Client: The target is GTP cyclohydrolase from Lactobacillaceae: MFENNRNRFATYGVIAQIPGELIDQVWSIIDNNLQGIFPLGQTLAFQLTNHNGTISYDYIQDNDVVASFDTDFPSDPGYPDLLLAYDDGENQTILLPDEANNN

The starting minibinder is: LKFILLIRMQLGAFKEIEKPLRRILRKAYEELSEAVKKGDEKRIRRLVREFRRDMRNLIRNHPYIRFTIKLRVDKNGNVTLIFRLRRVPQ

Predicted structure:
């Protein structure tokens, strides 16, 4: 799952809430820091945290944080607390948790 | 029994070691997951020593890269290997 040879999208809800740079960081984490280390299922969960004024991503597996990635990108209280990545076998999408429930 | 490899690092800060780092982390995750599943305490200790040695060798020529490794075992026998990778300032 999440091989970087598929079409990649973000929902309108994601695009409206976070800068494109943060979306790009999620894909970079998947491609460079998760793929080839952890088995990746159909849905990946990323917790966004304020780590001393900048964004950190916590990769969640089975309700456990299994990796944390610090950035230099400023935190903002308007950013969502959680992002999902979903791979349906053809398209890969970054979405908000409440958008997964409305499919 | 459950094994967690908990990684903490700055995103994008370690590109010069990225490929060999991924290889070392994959090996550690796979081998320790199996050893913990079997409850093989001797093999767990050996695999942690091997992981530490592999990391020391990887960063030998990178004087501003440091790592820490901490092994935690909870009351149920679940094992977490906490791996932090950081770059020290000049």
């Amino acid at each position: 799952m999440f091989e970087n040879n598929r079409n990649r999208f973000a929902t309108y809800g994601v695009i409206a809430q976070i800068p494109g740079e943060l979306i790009d960081q999620v894909w970079s984490i998947i491609d460079n820091n998760l793929q080839g280390i952890f088995p990746l299922g159909q849905t990946l969960a990323f917790q966004l945290t304020n780590h001393n004024g900048t964004i950190s991503y916590d990769y969640i597996q089975d309700n456990d944080v299994v990796a944390s990635f610090d950035t230099d990108f400023p935190s903002d209280p308007g950013y969502p607390d959680l992002l999902l990545a979903y791979d349906d076998g053809e398209n890969q999408t970054i979405l908000l948790p409440d958008e997964a429930n409305n499919n | 029994l459950k094994f967690i490899l908990l990684i903490r690092m700055q995103l994008g800060a370690f590109k010069e070691i990225e490929k060999p780092l991924r290889r070392i982390l994959r090996k550690a995750y796979e081998e320790l997951s199996e050893a913990v599943k079997k409850g093989d305490e001797k093999r767990i200790r050996r695999l942690v020593r091997e992981f530490r040695r592999d990391m020391r060798n990887l960063i030998r020529n990178h004087p501003y890269i440091r790592f820490t490794i901490k092994l935690r075992v909870d009351k149920n026998g679940n094992v977490t290997l906490i791996f932090r990778l950081r770059r020290v300032p000049q």

Consultant: The structures are all computed, so every effect on binding is a prediction rather than a measurement.

Client: Assume M9G and R22K are introduced. The binder's strand residue Met9 touches target Phe69 and pairs its backbone with Ser68 and Asp70; its helical Arg22 contacts Gly36 and Ile37. Is binding predicted to drop?

Consultant: No, it's predicted to stay level, so the start remains the incumbent. Lys22 hydrogen-bonds to the target's Asp31 and Gln35 backbones, but Gly9 loses the strand pairing, perhaps cancelling any gain.

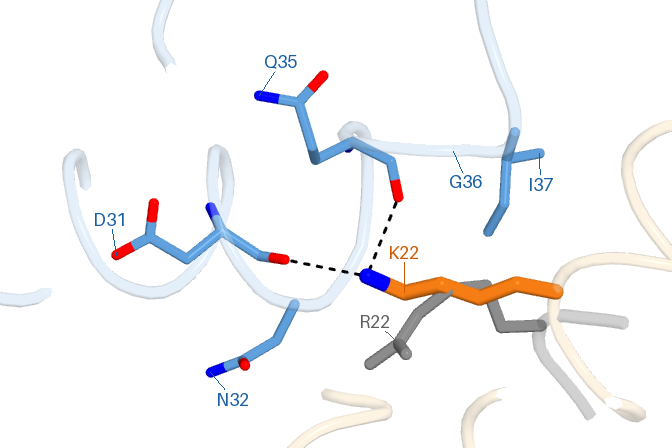
R22K near target Asp31, Gln35 and Ile37, with the old side chain gray, the new orange and target residues blue. Dashes in these pictures mark polar contacts in a single prediction; some don't hold up in repeat predictions, and the text doesn't count them.

Client: Do I4T and Y29N impair predicted binding? Ile4 rests against target Asp64 and Val66, Tyr29 against Phe38 and Pro39.

Consultant: Yes, it's impaired. Thr4 only grazes Val66, and Asn29 trades the ring contacts for a hydrogen bond to the target's Ile37 backbone. Both probably cover less nonpolar surface.

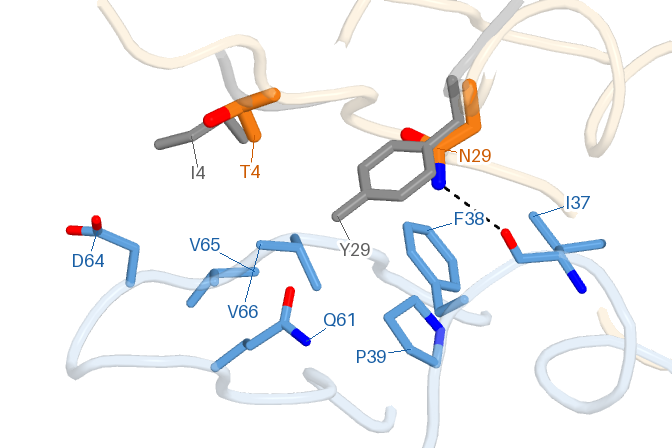
Y29N and I4T with target Phe38, Pro39 and Val66.

Client: What's expected of L6M, I7K and R8Y? Leu6 touches target Val65 and Val66, Ile7 meets Phe38 and Ala67, and Arg8 bonds to His51 and Asp70.

Consultant: Likely far weaker binding, with no reliable pose. Putting lysine's charge against a nonpolar patch is one possible cause.

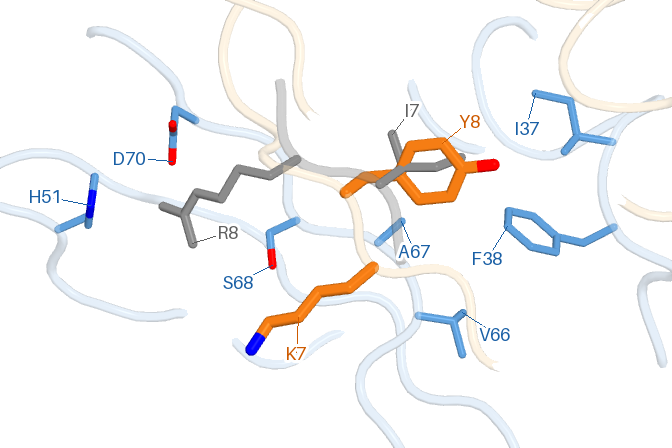
R8Y and I7K overlaid on the incumbent's pose, near target Phe38, His51 and Asp70.

Client: What happens with M9F and Q10N? Met9 lies against target Phe69, Gln10 against Asp70 and Thr71.

Consultant: Predicted binding gets much weaker, and the placement is uncertain. A rigid ring may crowd Phe69, though Asn10 could contribute.

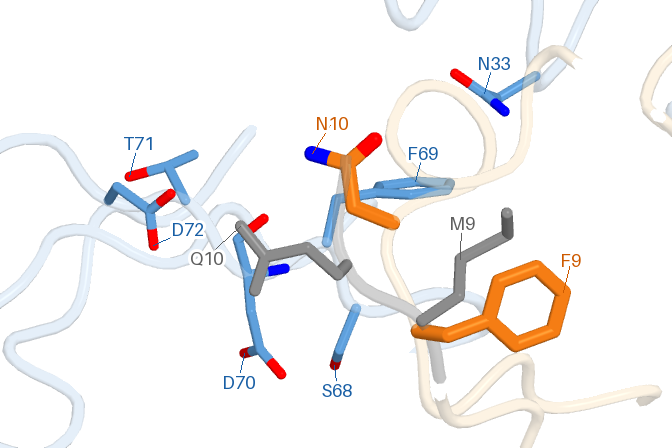
M9F and Q10N overlaid on the incumbent's pose, near target Phe69 and Asp70.

Client: Assume I4R, R8K and L32G. Ile4 touches target Asp64 and Val66, Arg8 holds His51 and Asp70, and the binder's helical Leu32 has no steady contact. Is a drop predicted?

Consultant: No, a rise, making this the incumbent. Arg4 adds a salt bridge to target Asp64 and a hydrogen bond to Val65's backbone, plausibly outweighing Lys8's lost bonds. Gly32 stays off the interface.

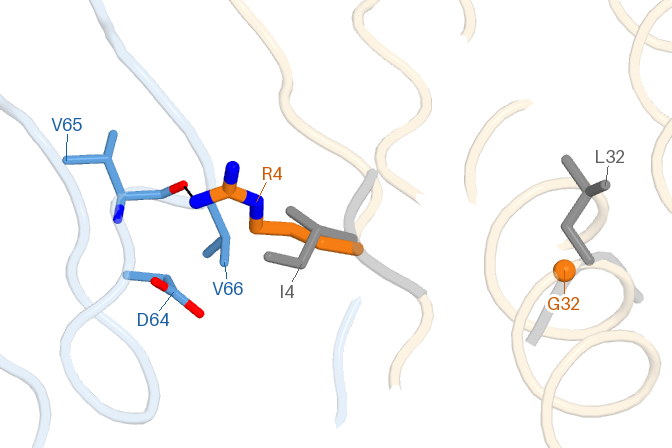
I4R and L32G, with target Asp64, Val65 and Val66.

Client: Do K15L and R22K impair modelled binding? Helical Lys15 has no steady partner; Arg22 contacts target Asn32 and Ile37.

Consultant: No, it's left intact, and the incumbent stays. Leu15 finds no partner either, while Lys22 swaps a hydrogen bond to Asn32's backbone for bonds to Asp31 and Gln35, apparently an even trade.

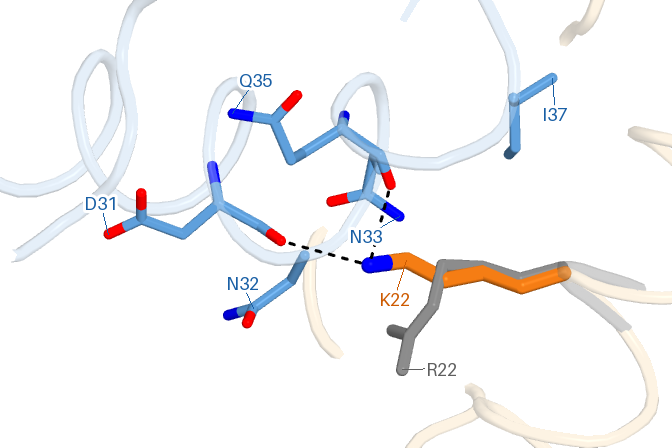
R22K beside target Asp31, Asn32 and Gln35.

Client: Give me the expected outcome of M9Q and R22Q. Met9 touches target Phe69, and Arg22 touches Asn32 and Ile37.

Consultant: Likely impaired. Both glutamines retain the old contacts, so those don't explain the decline.

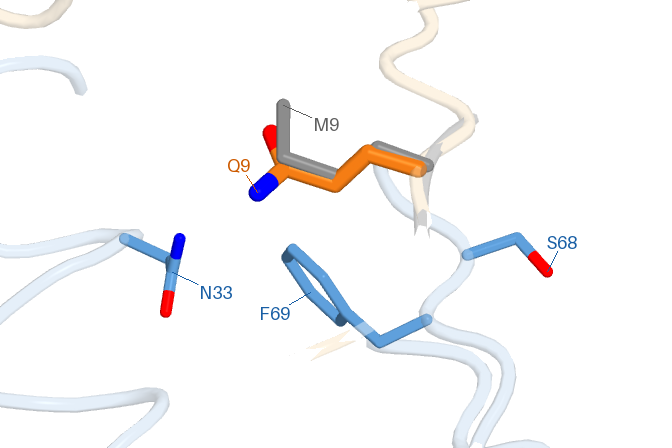
M9Q with target Asn33, Ser68 and Phe69.

Client: What if we go with M9G and K15L? Met9 still leans on target Phe69, and Lys15 is unengaged.

Consultant: Predicted binding improves, giving a new incumbent. Gly9 keeps its strand pairing, binder Leu11 and Phe14 now reach Phe69, and Leu15 meets target Asn32, though Gln10 loses contacts. Removing methionine may let the helix settle closer. Each substitution was neutral alongside R22K, so neither earns sole credit.

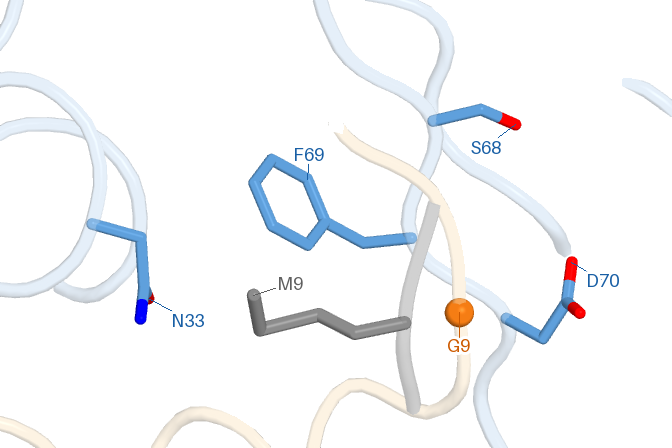
M9G with target Ser68, Phe69 and Asp70.

Client: Assume L15Q and R22Y, where Leu15 touches target Asn32 and Arg22 lies along Gly36 and Ile37. Is binding predicted to fall?

Consultant: Yes, steeply, with no dependable pose. Tyrosine may fit this loop less easily than a flexible chain, but Leu15 is lost too.

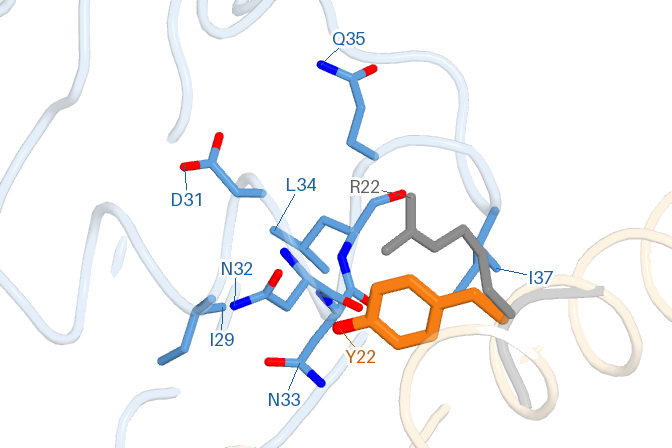
R22Y overlaid on the incumbent's pose, near target Asn32, Gln35 and Ile37.

Client: Do R4I, K8R and E18M hurt predicted binding? Arg4 contacts target Asp64 and Val65, Lys8 touches Ser68, and helical Glu18 touches Asn32.

Consultant: Yes, severely. Ile4 loses the Val65 hydrogen bond, Arg8 doesn't recover its original bonds, and Met18 still touches Asn32. These modest changes don't fully explain so large a fall.

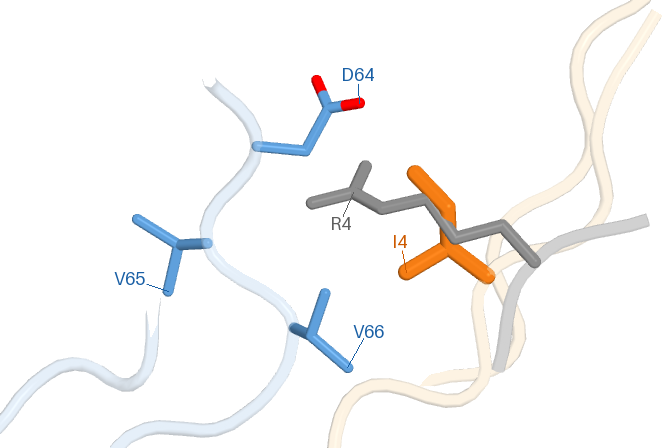
R4I with target Asp64, Val65 and Val66.

Client: What's the expectation for G9E and E18N? Gly9 pairs with target Ser68 and Asp70; Glu18 rests on Asn32.

Consultant: Likely comparable, so we keep the incumbent. Glu9 hydrogen-bonds to target Asn33 and touches Phe69, and Asn18 bonds to Asn32's backbone. That may offset the binder's Leu11 and Phe14 leaving Phe69, and Leu15 leaving Asn32.

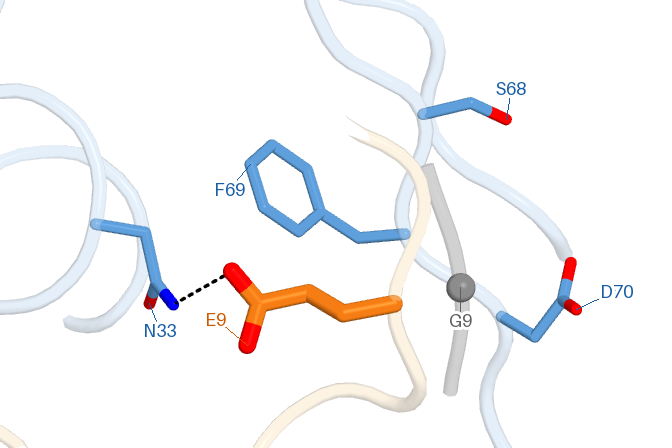
G9E with target Asn33 and Phe69.

Client: What happens with Q10Y and Y29R? Gln10 just brushes target Asp70, while Tyr29 covers Phe38 and Pro39.

Consultant: Modelled binding gets far weaker, although Tyr10 reaches target Ser28, Asn32 and Phe69. Arg29 contacts Ile37 and Phe38 but loses Pro39, suggesting that a polar chain replaces the ring poorly.

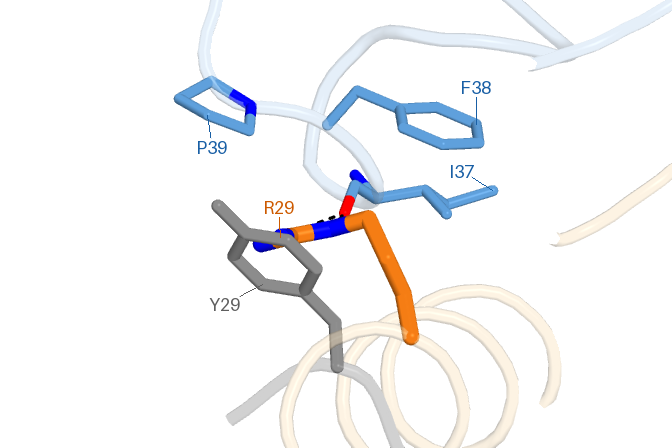
Y29R with target Ile37, Phe38 and Pro39.

Client: Assume E18D, R26K and Y29W. Glu18 touches target Asn32, helical Arg26 bonds to Gly36's backbone and touches Ile37, and Tyr29 covers Phe38 and Pro39. Is a drop predicted?

Consultant: Yes, a large one. Trp29 retains both contacts, but Asp18 hardly reaches Asn32, and Lys26 loses the hydrogen bond and Ile37. Shorter reach may be the trouble.

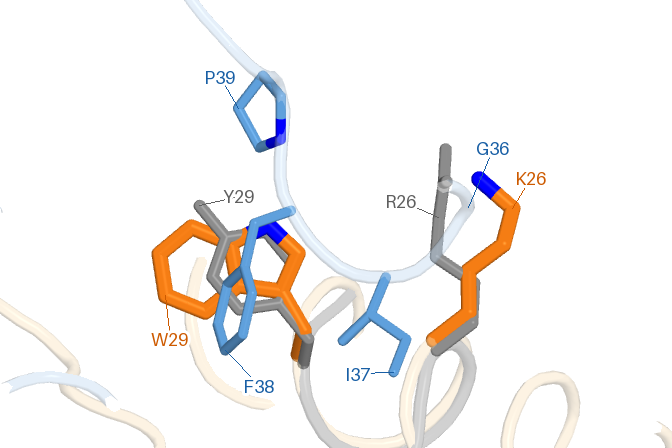
Y29W and R26K along the target loop from Gly36 to Pro39.

Client: Do R4K, K8Y and G9E impair predicted binding? Arg4 holds target Asp64 and Val65, Lys8 touches Ser68, and Gly9 pairs with Ser68 and Asp70.

Consultant: Yes, greatly. Lys4 forms a salt bridge with Asp64 but loses the Val65 bond, and Tyr8 still meets Ser68. Glu9 again takes over Phe69 from Leu11 and Phe14. Since it was tolerated earlier, suspicion leans toward the other two.

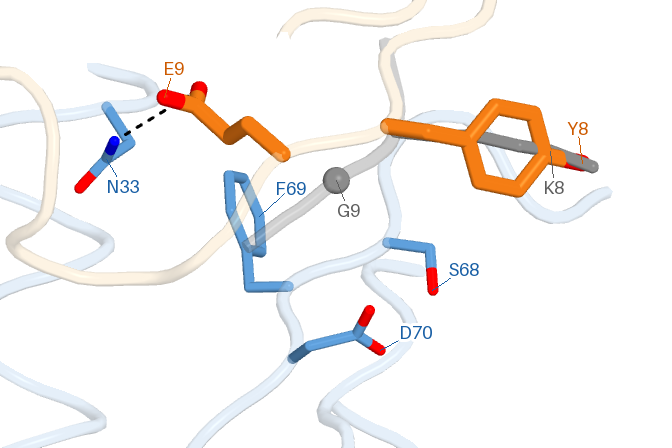
G9E and K8Y with target Asn33, Ser68 and Phe69.

Client: Report the expected effect of L15A and R26L. Leu15 touches target Asn32; Arg26 engages Gly36 and Ile37.

Consultant: Likely much worse, with no trustworthy pose. Alanine has little reach, and leucine's side chain cannot hydrogen-bond to the loop; either could matter.

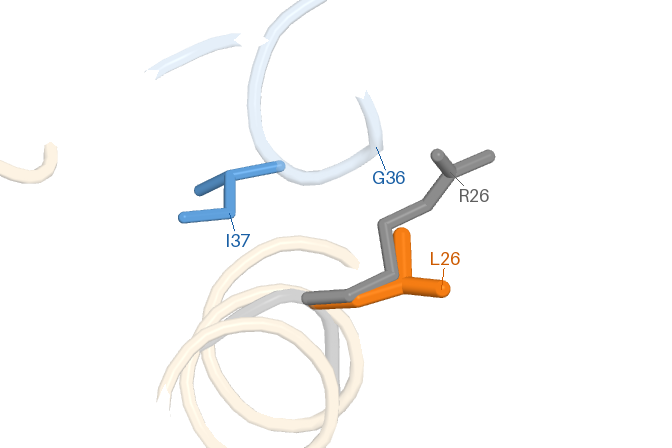
R26L overlaid on the incumbent's pose, beside target Gly36 and Ile37.

Client: What if we go with L5V, L11M and E18N? Leu5 touches target Phe38, Leu11 nestles among Ile29, Phe69 and Thr71, and Glu18 meets Asn32.

Consultant: Predicted binding weakens sharply, leaving the pose unresolved. Asn18 was tolerated before, so the leucines' particular shapes may matter.

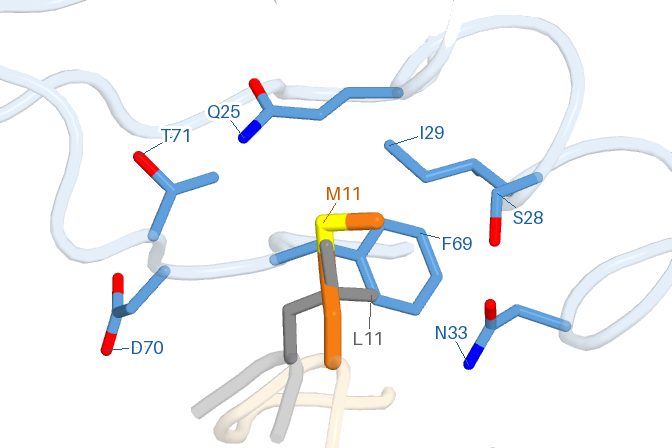
L11M near target Ile29, Phe69 and Thr71.

Client: Assume L5M and E18D, with Leu5 on target Phe38 and Glu18 on Asn32. Is binding predicted to drop?

Consultant: Yes, considerably. Met5 keeps Phe38, Asp18 again scarcely reaches Asn32, and binder Arg22 loses target Gly36. The shortened acid is a suspect, but no mutant isolates it.

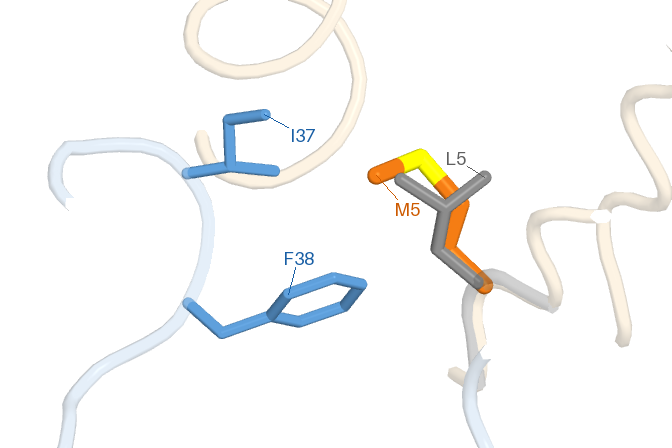
L5M beside target Ile37 and Phe38.

Client: Do Q10P and R22K impair predicted binding? Gln10 grazes target Asp70; Arg22 lies against Gly36 and Ile37.

Consultant: No, they improve it, and both are kept. Lys22 preserves those contacts and adds hydrogen bonds to the Asp31 and Gln35 backbones. Pro10 also only grazes Asp70, but may stiffen the strand-to-helix junction. Earlier R22K mutants stayed level, so context probably matters.

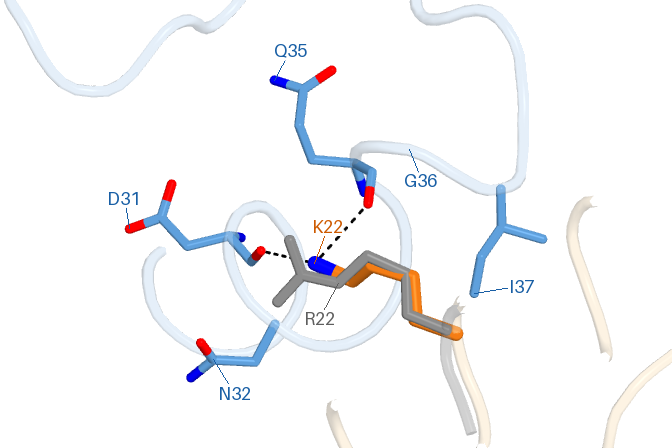
R22K with target Asp31, Gln35, Gly36 and Ile37.

Client: Which design is best overall?

Consultant: This one, carrying I4R, R8K, M9G, Q10P, K15L, R22K and L32G. It has a confidently modelled interface and far better predicted binding than the start: LKFRLLIKGPLGAFLEIEKPLKRILRKAYEEGSEAVKKGDEKRIRRLVREFRRDMRNLIRNHPYIRFTIKLRVDKNGNVTLIFRLRRVPQ

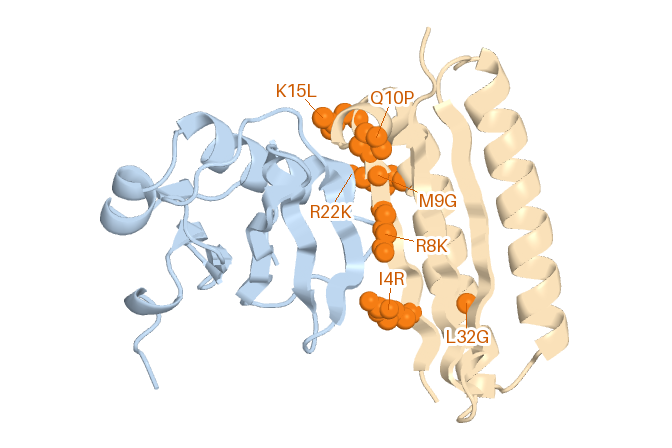
The final complex, target pale blue and binder pale orange, with side chains differing from the start as orange spheres.

Client: What does this target want from a binder?

Consultant: The predictions favor a strand whose positions 7 and 9, with the adjoining Leu11, make backbone bonds to target Val66, Ser68 and Asp70. Nonpolar binder residues carry the packing: Leu5 and Ile7 on Phe38, Leu6 on Val65 and Val66, and Leu11 and Phe14 on Phe69, for which Gly9 seems to leave room. Arg4 appears in each improved mutant, though it lacks a steady final contact.

Along the binder's helix, they favor Leu15 and Glu18 against target Asn32, Lys22 donating hydrogen bonds to backbone carbonyls, and Leu25, Arg26 and Tyr29 covering the loop from Gly36 to Pro39.

They argue against charge at binder position 7, aromatic rings at 8, 9, 10 or 22, aspartate at 18, and replacing Leu5, Leu11, Arg26 or Tyr29. These warnings are tentative, because every mutant combines substitutions.